A nanobody against 7,8-dihydroneopterin aldolase

This site on 7,8-dihydroneopterin aldolase asks a binder to cover exposed hydrophobic side chains while accommodating the charges around them. Beside that patch runs a proline-rich loop, where much of the available hydrogen bonding is to backbone. All the structures and outcomes described here were computed, and none was measured.

Target sequence: MTATYTITLKNCAFFARHGVLDEEEFLGQRFFVDAELVVDQGTALAEDCIDDTVHYGIAFAEIERIVTGRRRYLIEALALEVAKTLCARFRQIRKAKVSIRKPNAPVPGILDYVEVTVEHVAE

Starting nanobody: QVQLVESGGGLVQAGGSLRLSCAASGRLNRNAQMGWFRQAPGKEREFVAVVSWSDGMTDYAHSVKGRFTISRDNAKNTVYLQMNSLKPEDTAVYYCAVLQNSLTHPLRLYWGQGTQVTVSS

Here is the predicted structure of the unmutated complex.
């Protein structure tokens, strides 16, 4: 039985202009990202070896690069790109579950945010 | 539904400073984005700065980073633009803007009337 552990980067905040509406591009907003990474345990925990674990500082930088990069129309597509990129960057990751929250979402009404969640299993 | 009134514009020499204010009346949503745009003669209106109403997070156009600071005072329903190290190319009409939902339409952009800023060389 192969053991795993979870690394969570929670509530990562970035300013960006994602969305389909021109108004969303004009002023932008803060987007909030959660990344839940299921990682093969390997020998990292038993041997206390940093080379065998996922470096969450590098994971954060990858999320930042993607979210603050080019504008996406769909935050679902953005979340999928983050999940796929993290799995490709770290072969120890079995799957990545990525959530993105958009507080100022284009809906007629009042709500705290729209959240999308995608899950990508490593190939 | 929300009305915006700018103030603080005027004439200043290059290198000088001005502080713009934008008072909002009416309903501001918690998640509203408030900011400043500017329009020089013969040019399109361009983004300057934005602040998130809820938590005060900001962003700036590259041309003003390090020189301009946006801030807000939630108690007074007011956003400010502190403009330092002004250059002749900062000359424009400055418009306050709010982006928020209404009860009947997704995201609507509300504009003030604008305030003139003139930077002489």
């Amino acid at each position: 039985m192969t053991a795993t552990y979870t690394i969570t980067l929670k509530n990562c905040a970035f300013f960006a202009r994602h969305g389909v509406l021109d108004e969303e591009e004009f002023l932008g907003q803060r987007f909030f990202v959660d990344a839940e990474l299921v990682v093969d345990q390997g020998t990292a925990l038993a041997e206390d070896c940093i080379d065998d674990t996922v470096h969450y500082g590098i994971a954060f930088a990858e999320i930042e690069r993607i979210v603050t990069g080019r504008r996406r129309y769909l935050i679902e597509a953005l979340a999928l790109e983050v999940a796929k990129t993290l799995c490709a960057r770290f072969r120890q990751i079995r799957k990545a579950k990525v959530s993105i929250r958009k507080p100022n979402a284009p809906v007629p009404g009042i709500l705290d945010y729209v959240e999308v969640t995608v899950e990508h299993v490593a190939e | 539904q929300v009305q915006l009134v700018e103030s603080g514009g005027g004439l200043v020499q290059a290198g000088g400073s001005l502080r713009l204010s934008c008072a909002a009346s009416g309903r501001l949503n918690r998640n509203a984005q408030m900011g400043w745009f500017r329009q020089a003669p013969g040019k399109e209106r361009e983004f300057v700065a934005v602040v998130s109403w809820s938590d005060g997070m900001t962003d700036y156009a590259h041309s003003v980073k390090g020189r301009f600071t946006i801030s807000r005072d939630n108690a007074k329903n007011t956003v400010y633009l502190q403009m330092n190290s002004l250059k002749p190319e900062d000359t424009a009409v400055y418009y306050c803007a709010v982006l928020q939902n209404s009860l009947t339409h997704p995201l609507r952009l509300y504009w003030g009337q604008g305030t003139q800023v003139t930077v002489s060389s």

Numbering is sequential along each chain and follows no antibody scheme. Every swap was made in the nanobody, and the starting design served as the first lead.

The first variant was T104I/L107I/L109F, all in CDR3. T104 grazed target P108, L107 lay against target L21, E24 and N104 through P106, and L109 covered target E23 and F26. It scored far below the start. F109 added target L27, but I107 kept only target P106. Branching nearer the backbone may have shortened its reach, though that loss need not explain the result.

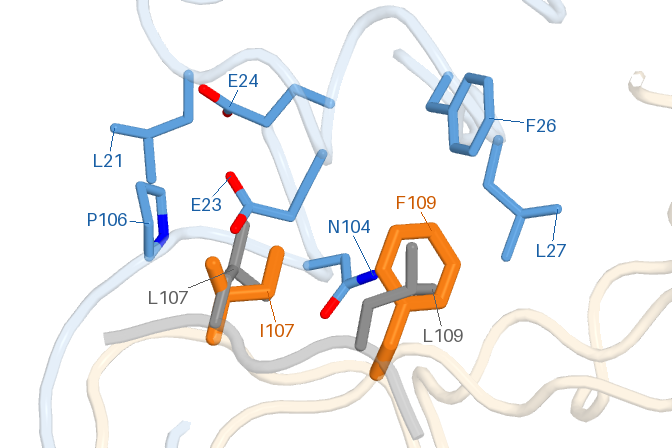
L107I and L109F near target L21, E24, F26 and L27, with old side chains gray, new ones orange and target residues blue. Throughout, dashed lines are the polar contacts of just the one model drawn; the description keeps to bonds found in a majority of the models.

S52L/L99F/N101T came next. S52 had no steady partner, L99 packed against target E23 and L27, and N101 hydrogen-bonded to the backbone of target A105, V107 and G109. This ranked far worse, and no reliable binding geometry emerged. A shorter threonine may have missed those backbone groups, or the added bulk may have crowded the interface.

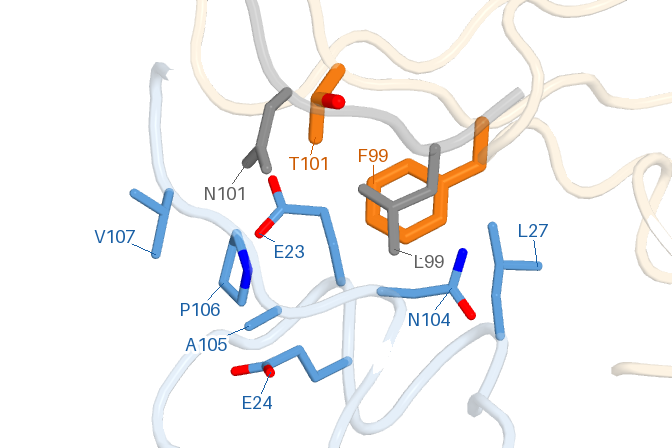
L99F and N101T near target E23, L27 and N104 through V107.

In A32L/G35R/D55Q, A32 and G35 had only brushed target N104 and L27, respectively, while D55 formed a salt bridge with target R30. Binding was predicted to weaken greatly. The complex was too uncertain to interpret, but a large cation beside a leucine and the removal of an ion pair are both plausible costs.

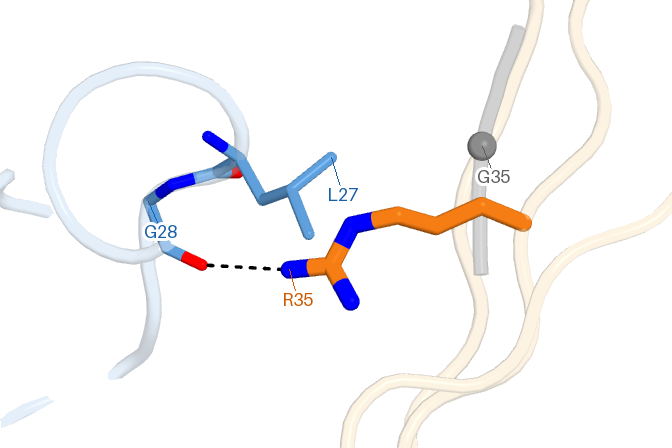
G35R beside target L27 and G28.

Q33S/M57F/L103G touched all three CDRs. Q33 had packed along target L27 through Q29 and hydrogen-bonded to the G28 backbone, M57 rested on target R30, and L103 skimmed target P108 through I110. The variant scored above the start and became the current lead. S33 kept the L27 contact and the hydrogen bond with a smaller side chain, while F57 reached target F15 as well as R30. A ring suits both an aromatic neighbor and an arginine, which may have helped offset the backbone hydrogen bonds that nanobody N31 lost.

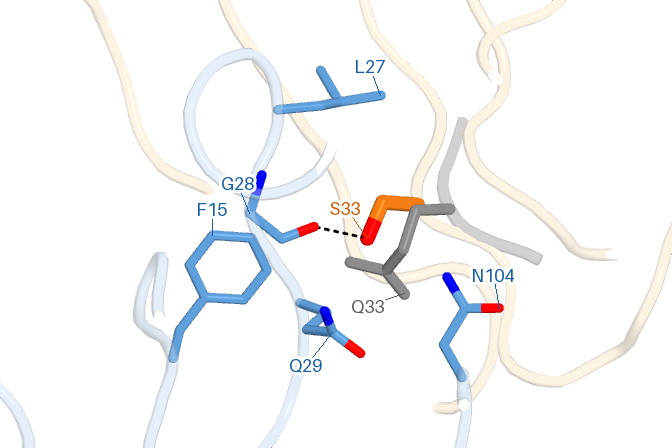
Q33S near target F15 and L27 through Q29.

L28I/P106G/R108Y was built on that design. L28 and R108 had no steady partners, whereas nanobody P106 packed against the target's own P106 and made a backbone hydrogen bond with target V107. The modelled interaction got stronger, and this became the current lead. I28 and Y108 made no steady contact either, and G106 only grazed the target. Nanobody G103 gained a backbone hydrogen bond with target G109, and N101 traded its bond to G109 for one to target A105. A more flexible CDR3 may have settled better along the loop.

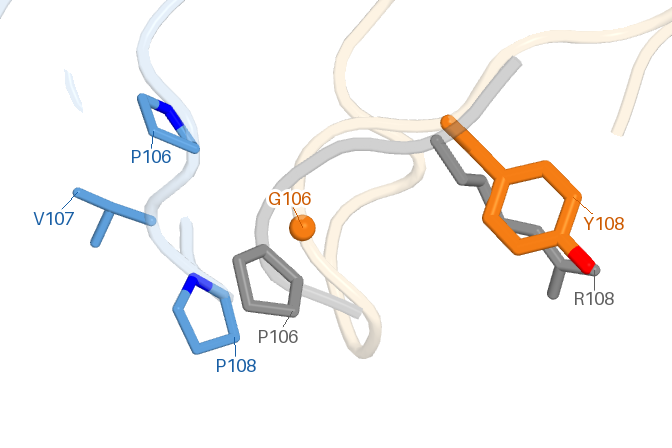
P106G and R108Y near target P106, V107 and P108.

S33N/G35I/L107E replaced the serine bonded to target G28, the glycine near target L27 and the leucine against target L21, E24, N104 and P106. It ranked far worse than the current lead and could not be placed with confidence. Crowding near L27 or repulsion between the new glutamate and target E24 could be responsible.

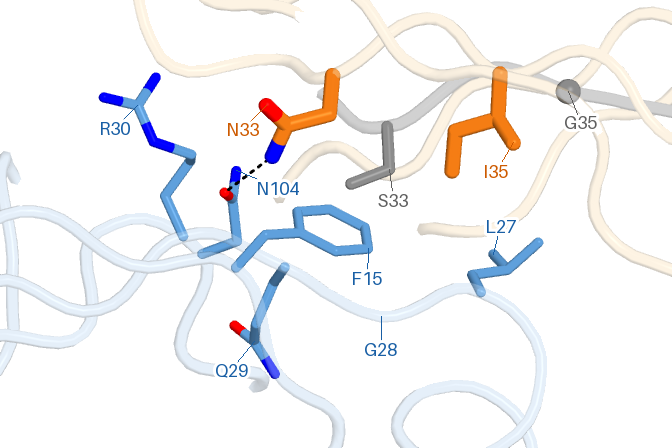
S33N and G35I near target F15 and L27 through R30.

For N31K/S33M/V50N, N31 had rested on target P103 and N104, S33 on target L27 and G28, and V50 on target F15 and L27. The variant scored far below the current lead. K31 reached target D112 and N50 hydrogen-bonded to the L27 backbone, but M33 lost the G28 bond and nanobody F47 left L27. The new polar contacts probably did not repay the disturbance to the hydrophobic patch.

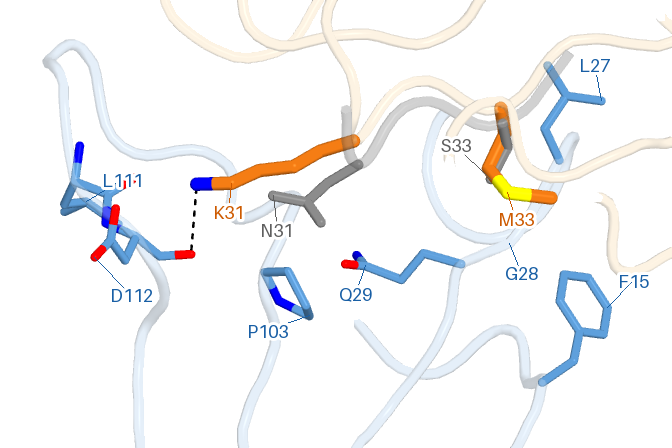
N31K and S33M near target F15, L27, P103 and D112.

S33Q/F57M/G106P restored three starting residues, replacing the serine at target L27 and G28, the ring on target F15 and R30, and the glycine near target V107. Predicted binding weakened sharply. Q33 still bonded to G28 and M57 touched both F15 and R30, while nanobody S52 left F15, so the contacts explain little. The reversal suggests that S33, F57 and G106 mattered as a group, without showing which mattered most.

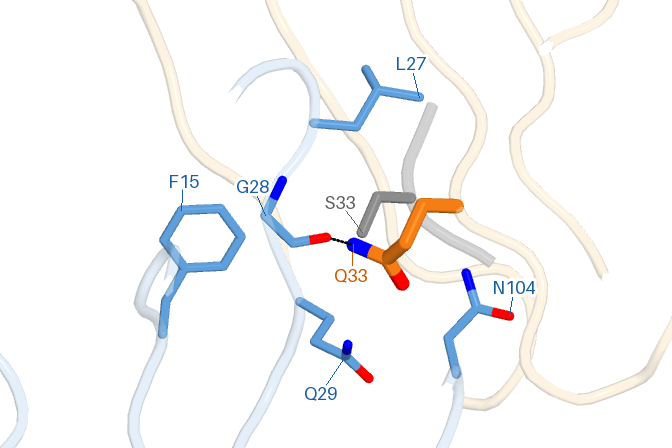
S33Q beside target F15 and L27 through Q29.

M34Y/D55T/L99Y changed a methionine that brushed target L27, the aspartate paired with target R30 and the leucine on target E23 and L27. It ranked far worse. Y34 had no steady partner, and Y99 spread onto target E24, Q29 and N104. T55 could only pack against R30, however, and nanobody F47 and L107 left target L27 and L21. The larger ring may have displaced its neighbors just as the salt bridge was lost.

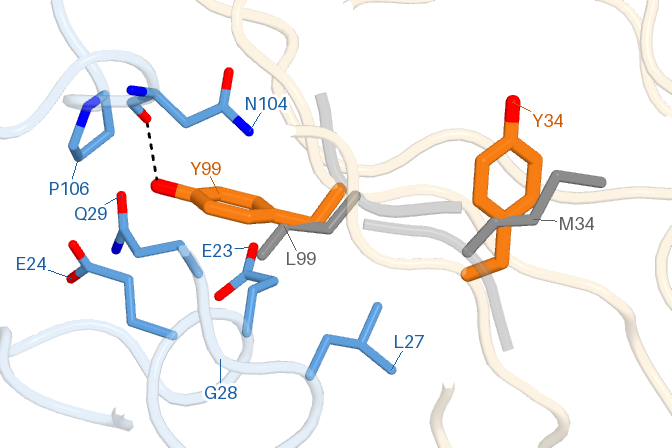
L99Y and M34Y near target E23, E24, L27 and N104.

In S33G/D59W/L107M, S33 had bonded to target G28, D59 formed a salt bridge with target R17, and L107 lay across target L21 and its neighbors. This scored below the current lead. M107 preserved the leucine's contacts, W59 packed on target F15 without the ion pair, and G33 gave up its hydrogen bond. Those two polar losses are the likelier explanation.

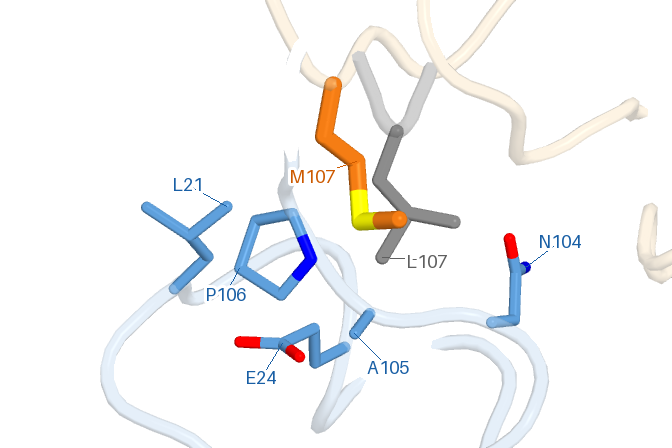
L107M near target L21, E24 and N104 through P106.

V50T/F57L/T104L altered the two CDR2 residues shared between target F15 and either L27 or R30, plus the threonine near target P108. The modelled interaction got much weaker. All three replacements kept their partners, and T50 added a hydrogen bond to the L27 backbone, but nanobody F47 again left L27 and L107 left target L21. This patch may prefer a fully nonpolar residue at 50 and a flat ring at 57.

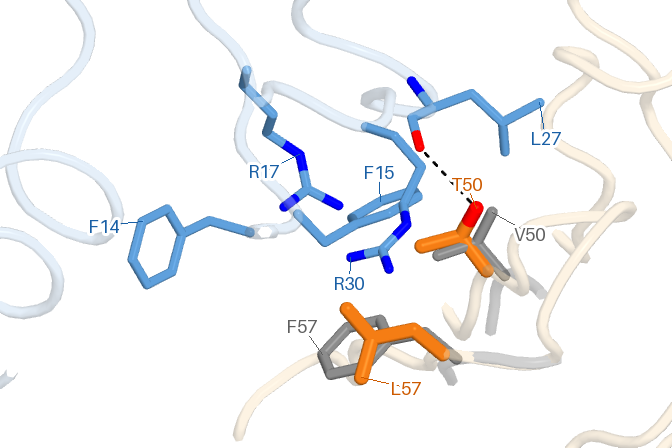
V50T and F57L near target F15, R17, L27 and R30.

D55I/T104S/G106D replaced the acid paired with target R30 and two residues lightly touching the target loop around P108. It scored far below the current lead. I55 packed against R30 without balancing its charge, and nanobody F57 left that arginine. S104 and D106 remained peripheral, while nanobody G103 lost its bond to target G109. Both the missing ion pair and a less flexible CDR3 may have contributed.

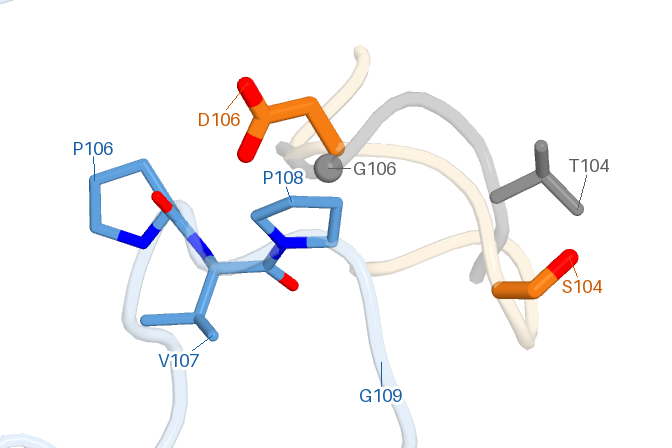
G106D and T104S beside target P106 through G109.

S33K/D59Q/L107K changed the residues facing target G28, R17 and L21, respectively. Binding was predicted to weaken greatly, with no dependable model of the complex. A lysine forced against target L27 and the loss of the acid opposite R17 are reasonable suspects.

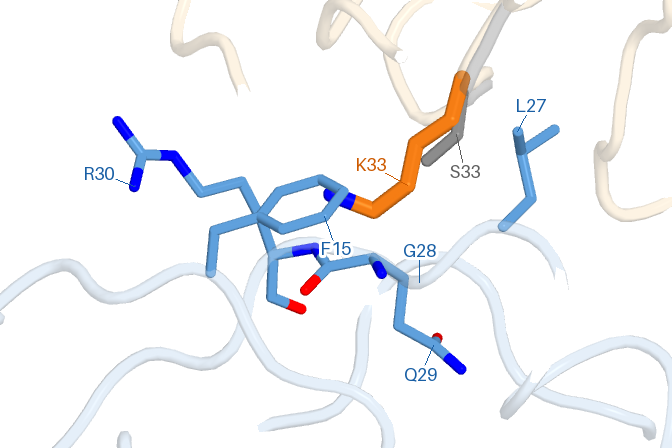
S33K near target F15 and L27 through R30, with the variant laid onto the earlier design's pose.

In S33L/L99M/T104D, S33 and L99 had both packed on target L27, and T104 grazed target P108. The variant ranked far worse. L33 kept L27 but lost the hydrogen bond to target G28, M99 lost both L27 and the backbone bond to target N104, and D104 stayed at the margin. The first two swaps probably loosened the center of the interface.

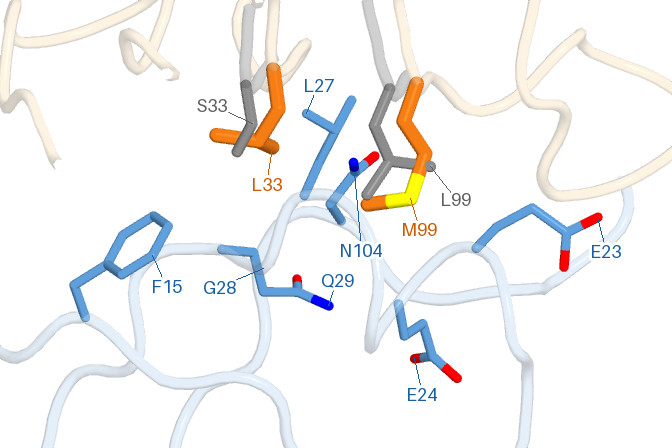
L99M and S33L near target E23, E24, L27 and G28.

N31H/T104E/L107K replaced the asparagine on target P103 and N104, the threonine near target P108 and the leucine spanning target L21, E24, N104 and P106. It scored about level with the current lead, which was retained. H31 kept the backbone bond to N104 and added target F32, while E104 and K107 had no steady partners. Nanobody Y108 took over L21 and hydrogen-bonded to the target P106 backbone, apparently compensating. L107 therefore looked replaceable, which shifts suspicion in the previous variant toward neither of its neighbors in particular but does suggest that S33K/D59Q/L107K suffered mainly from its first two swaps.

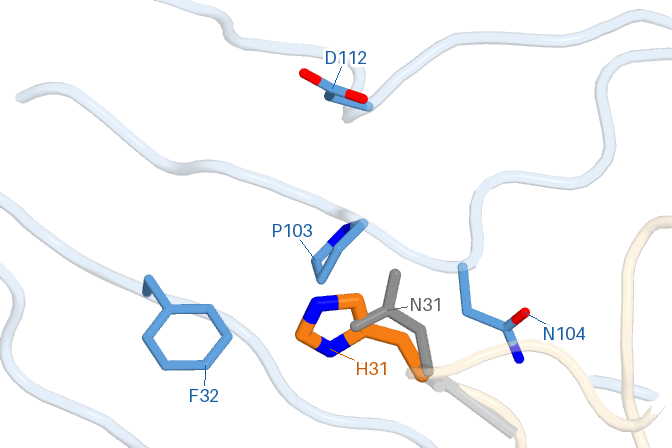
N31H near target F32, P103, N104 and D112.

The best design overall carried L28I/Q33S/M57F/L103G/P106G/R108Y. It ranked far better than the start, and its interface was predicted with confidence.

Final nanobody: QVQLVESGGGLVQAGGSLRLSCAASGRINRNASMGWFRQAPGKEREFVAVVSWSDGFTDYAHSVKGRFTISRDNAKNTVYLQMNSLKPEDTAVYYCAVLQNSGTHGLYLYWGQGTQVTVSS

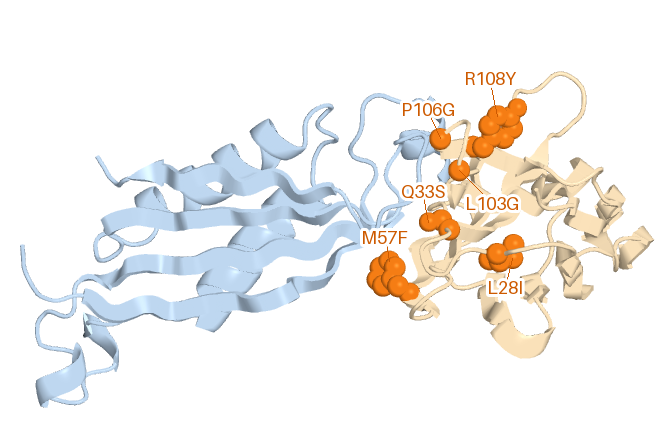
The final complex, with the target pale blue, the nanobody pale orange and the side chains that differ from the start as orange spheres.

No swap was tested alone, so these preferences are inferred from combinations. The predictions favor nonpolar cover for target F15, F26 and L27, supplied by nanobody F37, F47, V50, F57, L99 and L109. They favor a small serine at 33 to bond with the target G28 backbone, and acids at 55 and 59 to pair with target R30 and R17. Along the target's proline-rich loop, they favor backbone hydrogen bonding by nanobody N101 and G103, with glycine at 106. Positions 31, 104 and 107 appear more tolerant, provided something still covers target L21.

The changes to avoid, by these predictions, are added bulk at 33 or 35, a polar residue at 50, replacement of L99 and removal of either acid. Extra contacts did not reliably improve a design, especially when they came with nanobody F47 losing its hold on target L27.